# Designing a minibinder against a mycobacterial glyoxalase superfamily protein

The target is a Glyoxalase/Bleomycin resistance protein/Dioxygenase superfamily protein from Mycobacteriaceae.

Target sequence: MSAADEGPAGAACWIDLGTPDPTPTVRFYEALFGWNVASPDSDGYRLATLEDHLVAAFGPAADPGAPYWTVYLHTDDAHTTARRIVDAGGSIVTAPAKVGDSGVAATAQDPNGATFALWQPTGHRGSWVSKRPGTLAGFELTVDDAAGIKRFWNAATGWTLDDSGSINCQGAVVGTWRPSALNVESTFSSPWLINLRAGNVSERMAHAITLGAIAIDPDRGILLDPAGTAFRLVT

Starting binder sequence: MKFNKKREGENLVSTFEYEGLKVYVKVRADYLLGVYKIDITLTNKNGRQLTVPSDRDLSMELYDAVEEAVEEAVDFWEEFYGGR

Co-folded model of the target and the binder:
Amino acid sequence: MSAADEGPAGAACWIDLGTPDPTPTVRFYEALFGWNVASPDSDGYRLATLEDHLVAAFGPAADPGAPYWTVYLHTDDAHTTARRIVDAGGSIVTAPAKVGDSGVAATAQDPNGATFALWQPTGHRGSWVSKRPGTLAGFELTVDDAAGIKRFWNAATGWTLDDSGSINCQGAVVGTWRPSALNVESTFSSPWLINLRAGNVSERMAHAITLGAIAIDPDRGILLDPAGTAFRLVT
Amino acid sequence: MKFNKKREGENLVSTFEYEGLKVYVKVRADYLLGVYKIDITLTNKNGRQLTVPSDRDLSMELYDAVEEAVEEAVDFWEEFYGGR
């Protein structure tokens, strides 16, 4: 990923999926989007590419709540952001650490225990993310107002969740959010819902269903992959 | 600190106490990268955990690499949580 394609600080710039059984899940995303998923590295991490551009990764299950897509938020300083997360009431699961020469990653939890991650790229990365079908288009975050989650995100990342459902950071829209419905949060492993570009959403959704996905909210493009992991198709 | 090696697949693992924290070490050699890949998981008496991954040069003696990684992990713990 490059700085130009990573979006502003606070935007989603990377995703990966931890699963105890990656083979059928990898096959699903390869068939759906034409991703090419590499053999595992020494940590079991498998990079996915689309036409030689990095789009996502798969790895071992991160915790008993897996599988879910983990969203990586772009930060200019992973260590400073990690400290802000803790000061704001979150926690750090994996401390900021170098990932080869590509950047620094950390894994964190919001005050409700939902996992997200940080990515600090190197200043000289030349990787580009194409804006075509099969690429990350953002996320929707379900927010439980009673837990002070809006204050947490403001303190940790500088996000402002506005009344229109936009998440703003430093003058840019970095995502969307919705309030939790009183009856549905416990159904999903994570309040994070990734958006993947579909091109034609109806056609892509039909294809996903033939591959074993379940459309749980077809009007919003929300599906479960065959392992039960939620994702959203957008144009 | 005590480092009692056991094997879990390709990893050498050890569990011991250090400066009031429970330490779980997981280490393996990556000969292509030329490093020990070391994960230190610290747990306090209340069950709070922090994992600190690091790479250490394979030219280091294993015990020294692990000791350095544990000390670094404790420093991160102190910085983030301010105590044991």

Every structure and outcome described here is a computed prediction, and none rests on a binding measurement.

## The binder's strands and the target's loops

The first step is D30S, in the binder's third strand, and the modelled interface is essentially unchanged. D30 forms a hydrogen bond with S42 in a loop of the target, whereas the shorter serine makes no lasting contact. That bond therefore seems to contribute little. The starting sequence remains the working design, the best so far and the one on which the next mutation is made.

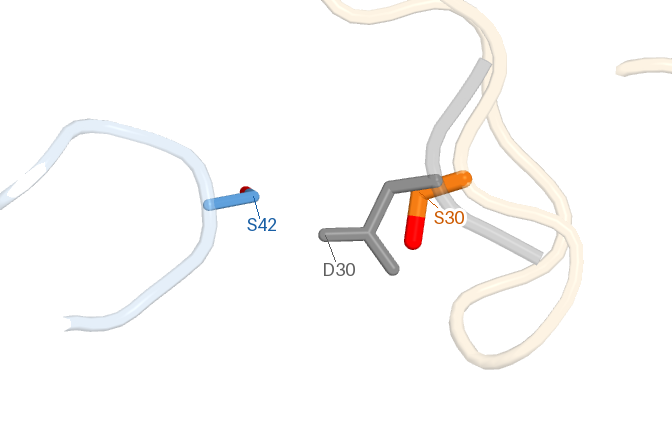
D30S beside target S42, with the old side chain in gray, the new one in orange and the target in blue. Here and below, any dashes link polar atoms that lie close in one sampled model; some don't hold up in repeat predictions, and the text doesn't count them.

With K37L/L50I, the modelled interface deteriorates sharply. Beforehand, K37 in the fourth strand only grazes target D43, while L50 in the fifth rests against target I92 and A95. Afterwards, the binder cannot be placed reliably on the target, so there are no new contacts to read. Isoleucine is hydrophobic like leucine, but it branches closer to the backbone and may fit this patch poorly. Losing a positive charge near D43 could also matter, and the step cannot separate the two effects. Neither mutation is kept.

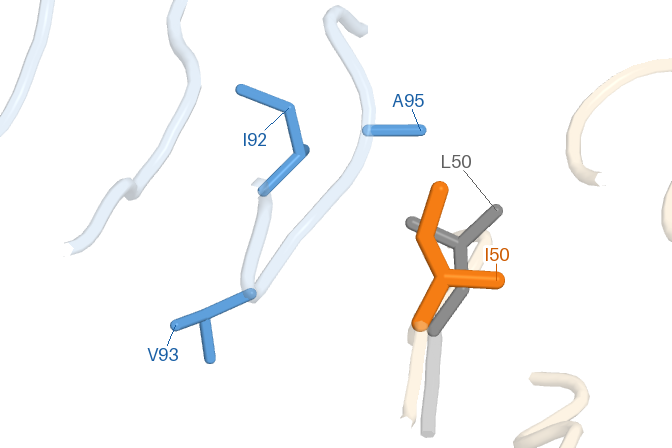
L50I with target residues I92, V93 and A95.

Next comes R7E, in the first strand, and the modelled interface improves. Neither the arginine nor the glutamate has a persistent contact with the target, so contacts do not explain the gain. The charge reversal might act through the binder's own fold or through longer-range electrostatics. R7E joins the working design.

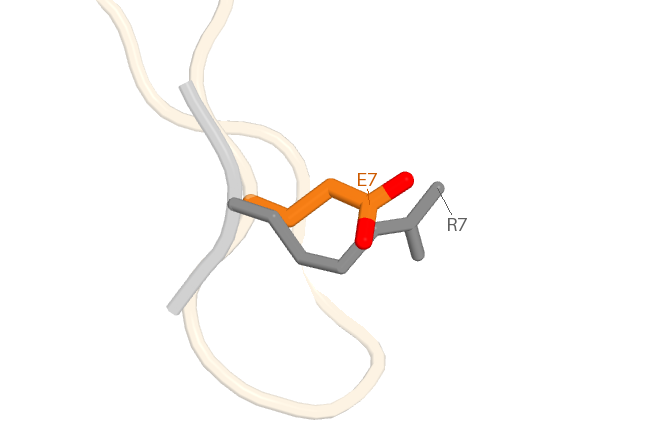
R7E, with no target residue near enough to be drawn.

R28Q/E79L causes a large deterioration of the modelled interface. In the working design, R28 of the third strand lies against target S42, hydrogen bonds to it and forms a salt bridge with target D43. E79, on the binder's helix, touches target H79 and R83, with a hydrogen bond to the former and a salt bridge to the latter. The variant has no dependable predicted placement. Each mutation removes a charge that complements the target, so either or both could be responsible, and both are discarded.

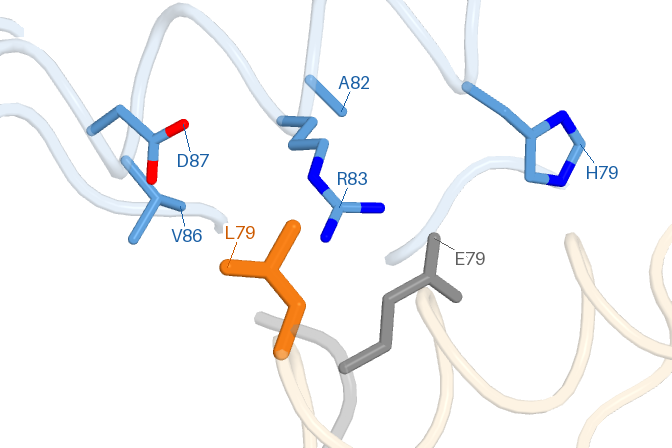
E79L facing target H79, A82, R83, V86 and D87.

The loop mutation N4D leaves the modelled interface about where it was. Binder position 4 makes no sustained contact with the target as either an amide or an acid, which is consistent with so little effect. The working design keeps N4.

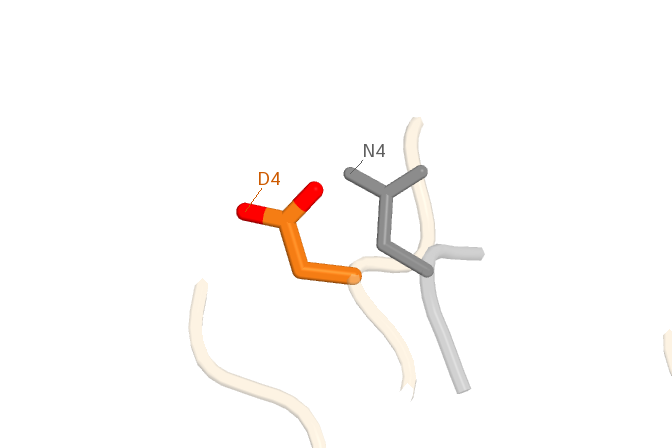
N4D, with no target residue within drawing range.

When L50E is made alone, the modelled interface deteriorates severely. The leucine had nestled against target I92 and A95, and with glutamate the prediction no longer settles on a trustworthy arrangement of the two proteins. Burying a carboxylate costs it its surrounding water, and these nonpolar side chains offer nothing in return. Binder position 50 thus appears to need a hydrophobic residue, and the earlier step containing L50I raises the possibility that shape matters too. L50 stays.

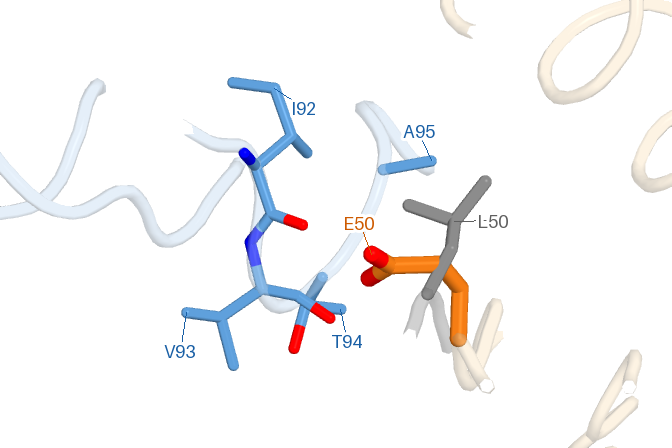
L50E alongside target I92, V93, T94 and A95.

## Around target A95 and the neighbouring helix

V52W enlarges a side chain on the binder's fifth strand, and the modelled interface deteriorates. Tryptophan touches target A95 just as valine does, without finding a new partner. Meanwhile, contacts along the binder's helix shift: F76 moves from target H79 to P96, F80 moves from P96 to H79, and E79 no longer lies snugly against H79. The bulky ring probably nudges the binder into a less favorable position. Valine is retained.

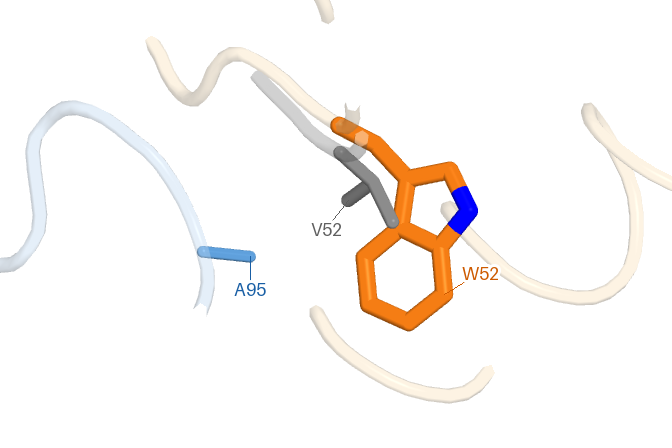
V52W next to target A95.

A much larger deterioration of the modelled interface follows F80E, near the end of the binder's helix. The phenylalanine ring spans A82 and R83 of the target's helix and P96 of a nearby target loop. Glutamate keeps only the contact with R83, and forms no salt bridge despite the opposite charges. Target H79 also loses its packing with binder F76 and E79 and its hydrogen bond to E79, while F76 picks up target P96. The ring at position 80 seems to fill a largely nonpolar site and help hold its neighbours in place. The mutation is dropped.

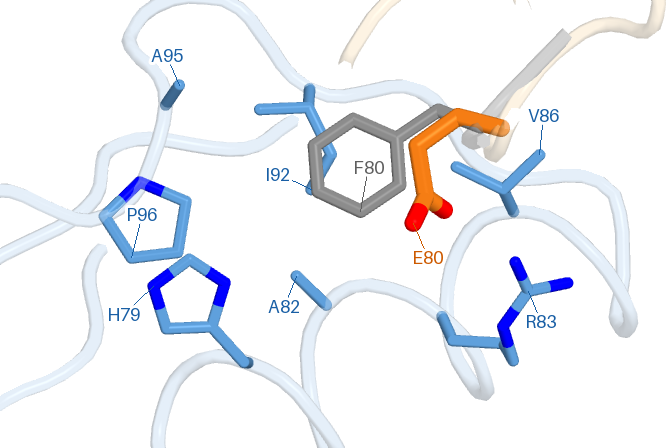
F80E among target H79, A82, R83, V86, I92, A95 and P96.

The following step is P53A/E79K, under which the modelled interface deteriorates drastically. P53, in the binder's fifth strand, had sat against target T94 and A97, and E79 had engaged target H79 and R83. No reliable complex is predicted for the variant. Alanine offers less surface and less backbone rigidity than proline, and lysine would bring a positive charge up to R83. Both are plausible causes, though neither is tested alone. The working design is left as it is.

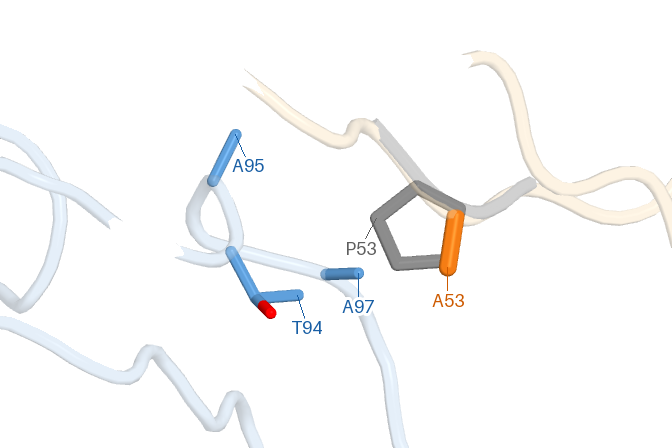
P53A, with the variant laid onto the earlier design's pose, near target T94, A95 and A97.

With R28T/F80N, the modelled interface again deteriorates greatly. Threonine at binder position 28 keeps none of the long arginine's contacts with target S42 and D43. Asparagine at position 80 touches target V86 in place of A82, R83 and P96. Binder E79 also lets go of target H79, and F76 gains contact with target P96. These secondary shifts resemble those of F80E, suggesting that loss of the ring contributes, although the share due to R28T is unknown. Neither mutation is carried forward.

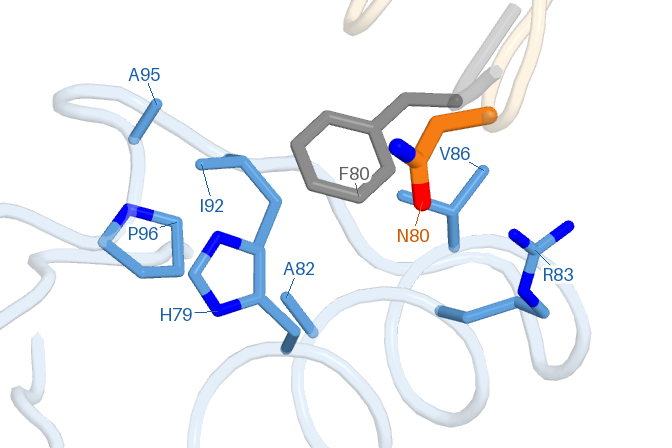
F80N surrounded by target H79, A82, R83, V86, I92, A95 and P96.

## The binder's helix and its surroundings

F76Y adds a hydroxyl to a ring on the binder's helix, and the modelled interface holds about level. Tyrosine lies against target H79 and A95 as phenylalanine does, and binder F80 gains a contact with target V86. The hydroxyl makes no hydrogen bond to the target, which may be why it brings no clear benefit. The working design continues with F76.

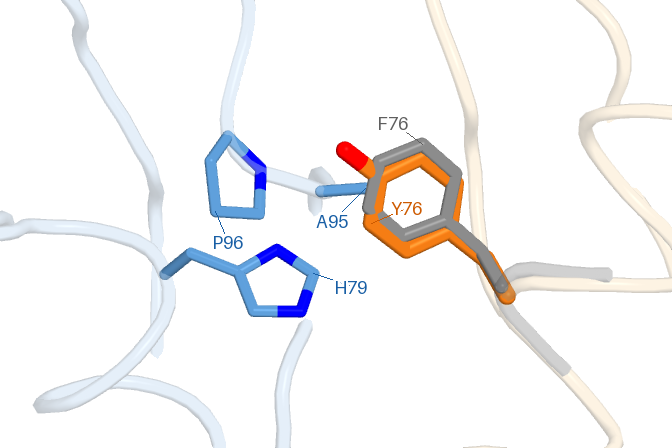
F76Y against target H79, A95 and P96.

G83N, in the loop after the binder's helix, makes no appreciable difference to the modelled interface. Neither glycine nor asparagine stays in contact with the target, so the added side chain apparently has little to act on. It is not adopted.

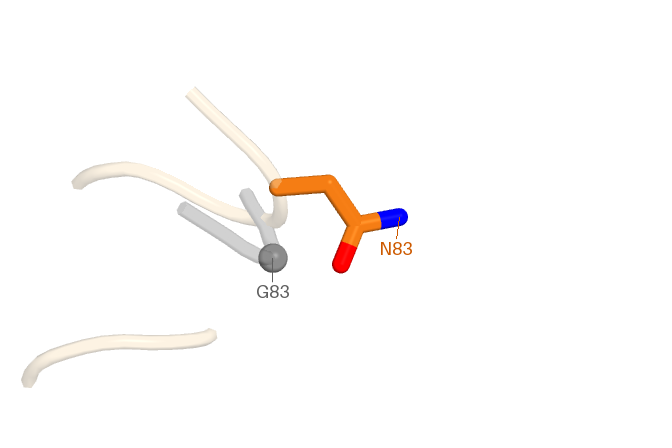
G83N, with no target residue close enough to appear.

The next step combines K2E/F76L, and the modelled interface improves. Binder position 2, in a loop, has no stable target contact before or after. At position 76, leucine only brushes target H79 and A95, where phenylalanine had packed firmly, and binder F80 now reaches H79 as well. A smaller hydrophobic neighbour may let F80 settle more fully into its site. However, K2E is a positive-to-negative swap away from the interface, as R7E was, so the credit cannot be assigned to either mutation. Both enter the working design.

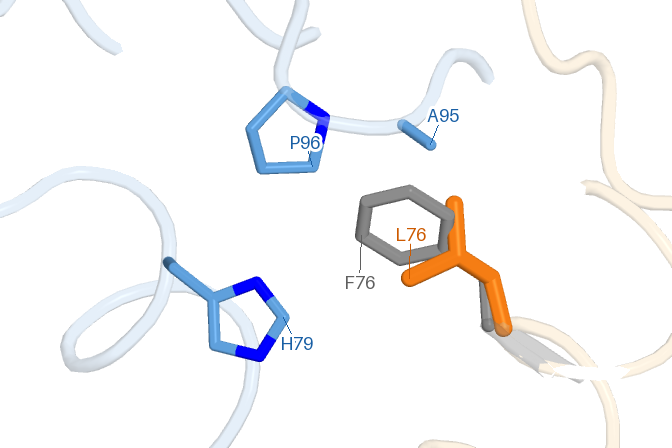
F76L with target H79, A95 and P96.

On this new background, T51V/L76Q makes the modelled interface deteriorate. T51, in the binder's fifth strand, pairs with target V93 and A95 through backbone hydrogen bonds. Valine preserves these and adds packing against target T94. Glutamine at position 76 skims target H79 and A95, much as leucine does, and also P96. Elsewhere, a salt bridge that the working design now makes between binder K37 and target D43 is lost. That loss, the polar amide beside a mostly nonpolar patch, or the removal of the threonine hydroxyl could outweigh the added packing. The pair is set aside.

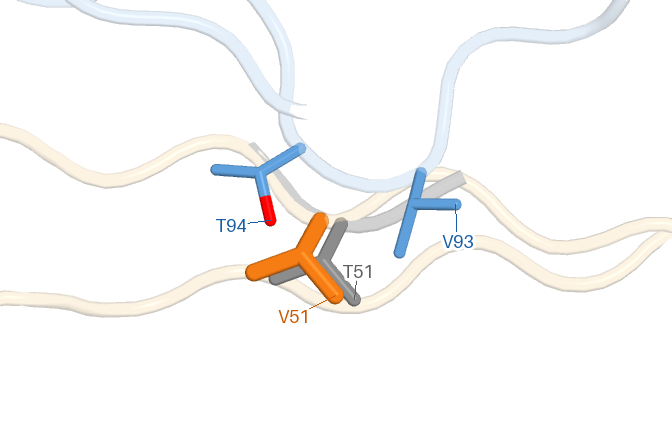
T51V beside target V93 and T94.

L76N/F80W changes two neighbours on the helix face, and the modelled interface deteriorates steeply. Asparagine loses leucine's light contact with target H79 and keeps only a faint one with A95. Tryptophan meets the same target residues as phenylalanine: H79, A82, R83 and P96. Binder V52, however, comes away from target A95, while R28 gains packing against target D43. The larger ring may lever the binder out of position, or asparagine, which is polar and a poor helix former, may be unsuitable at 76. Keeping the same partners evidently does not guarantee the same fit. L76 and F80 remain.

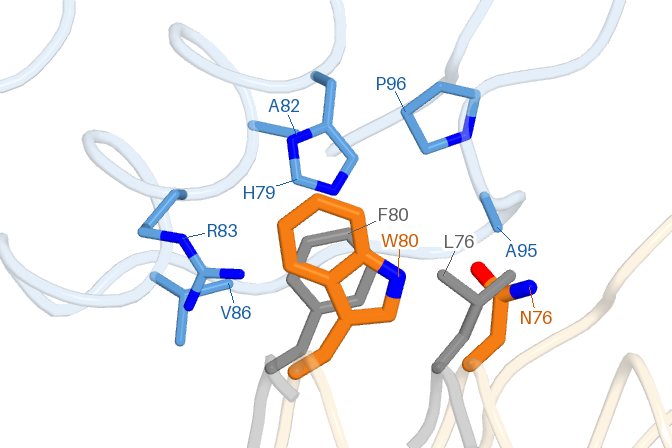
F80W and L76N with target H79, A82, R83, V86, A95 and P96.

After N4D/V66S, the modelled interface is much the same. Neither the binder's loop position 4 nor its helix position 66 holds a contact with the target, before or after. N4D has now been neutral both alone and in a pair, so adding negative charge away from the interface is not automatically helpful. These mutations are not kept.

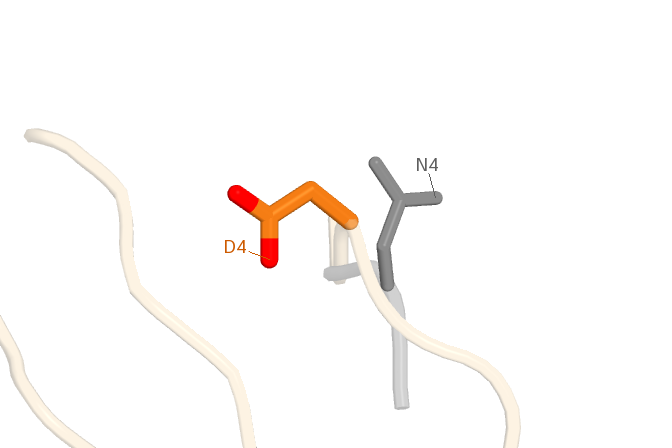
N4D, with no target residue near enough to be shown.

## The interface as a whole

The best design overall carries K2E/R7E/F76L. Its modelled interface is greatly improved over the start and is predicted with confidence.

Final binder sequence: MEFNKKEEGENLVSTFEYEGLKVYVKVRADYLLGVYKIDITLTNKNGRQLTVPSDRDLSMELYDAVEEAVEEAVDLWEEFYGGR

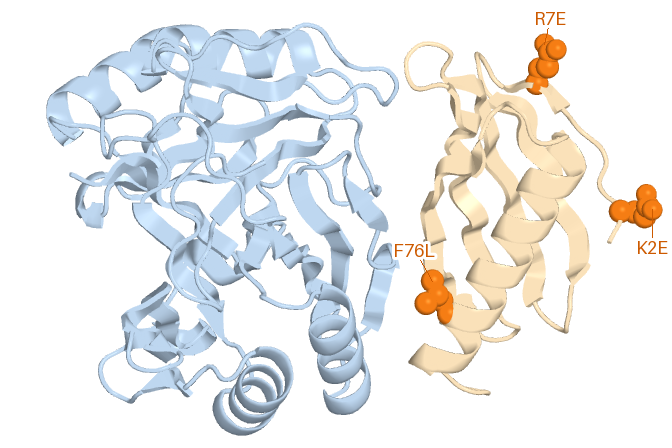
The whole final complex, with the target in pale blue, the binder in pale orange and the side chains of K2E/R7E/F76L as orange spheres.

The predictions favor a binder that lays a strand along target residues I92 to A97. The backbone of binder T51 pairs with target V93 and A95, while the nonpolar side chains of L50, V52 and P53 cover target I92, T94, A95 and A97. Leucine at 50 and a compact residue at 52 are preferred, since glutamate at the first and tryptophan at the second are each unfavorable on their own. The case for proline at 53 rests on its contacts and on a paired mutation.

Against the target's helix, the predictions favor phenylalanine at binder position 80, where it meets target H79, A82, R83 and P96. Glutamate there is very costly, as are the pairs containing asparagine or tryptophan. Binder E79 hydrogen bonds to target H79 and, in the final design, to R83 through its own backbone, and both pairs that remove this acid fare badly. Binder Y81, never varied, touches target V86 and hydrogen bonds to the backbone of I92. Position 76 accepts leucine or an aromatic ring, whereas the pairs that put an amide there lose ground.

At the target's S42 and D43 loop, the favored side chains are long and positive, as in binder R28 and K37, although neither was changed alone. The hydrogen bond from binder D30 appears dispensable. Away from the interface, glutamate is favored at position 7 and possibly at 2, for reasons the contacts do not reveal. For predicted binding, the main things to avoid are placing charge on the nonpolar patches, removing charges that complement the target, and crowding the paired strand with a bulky side chain.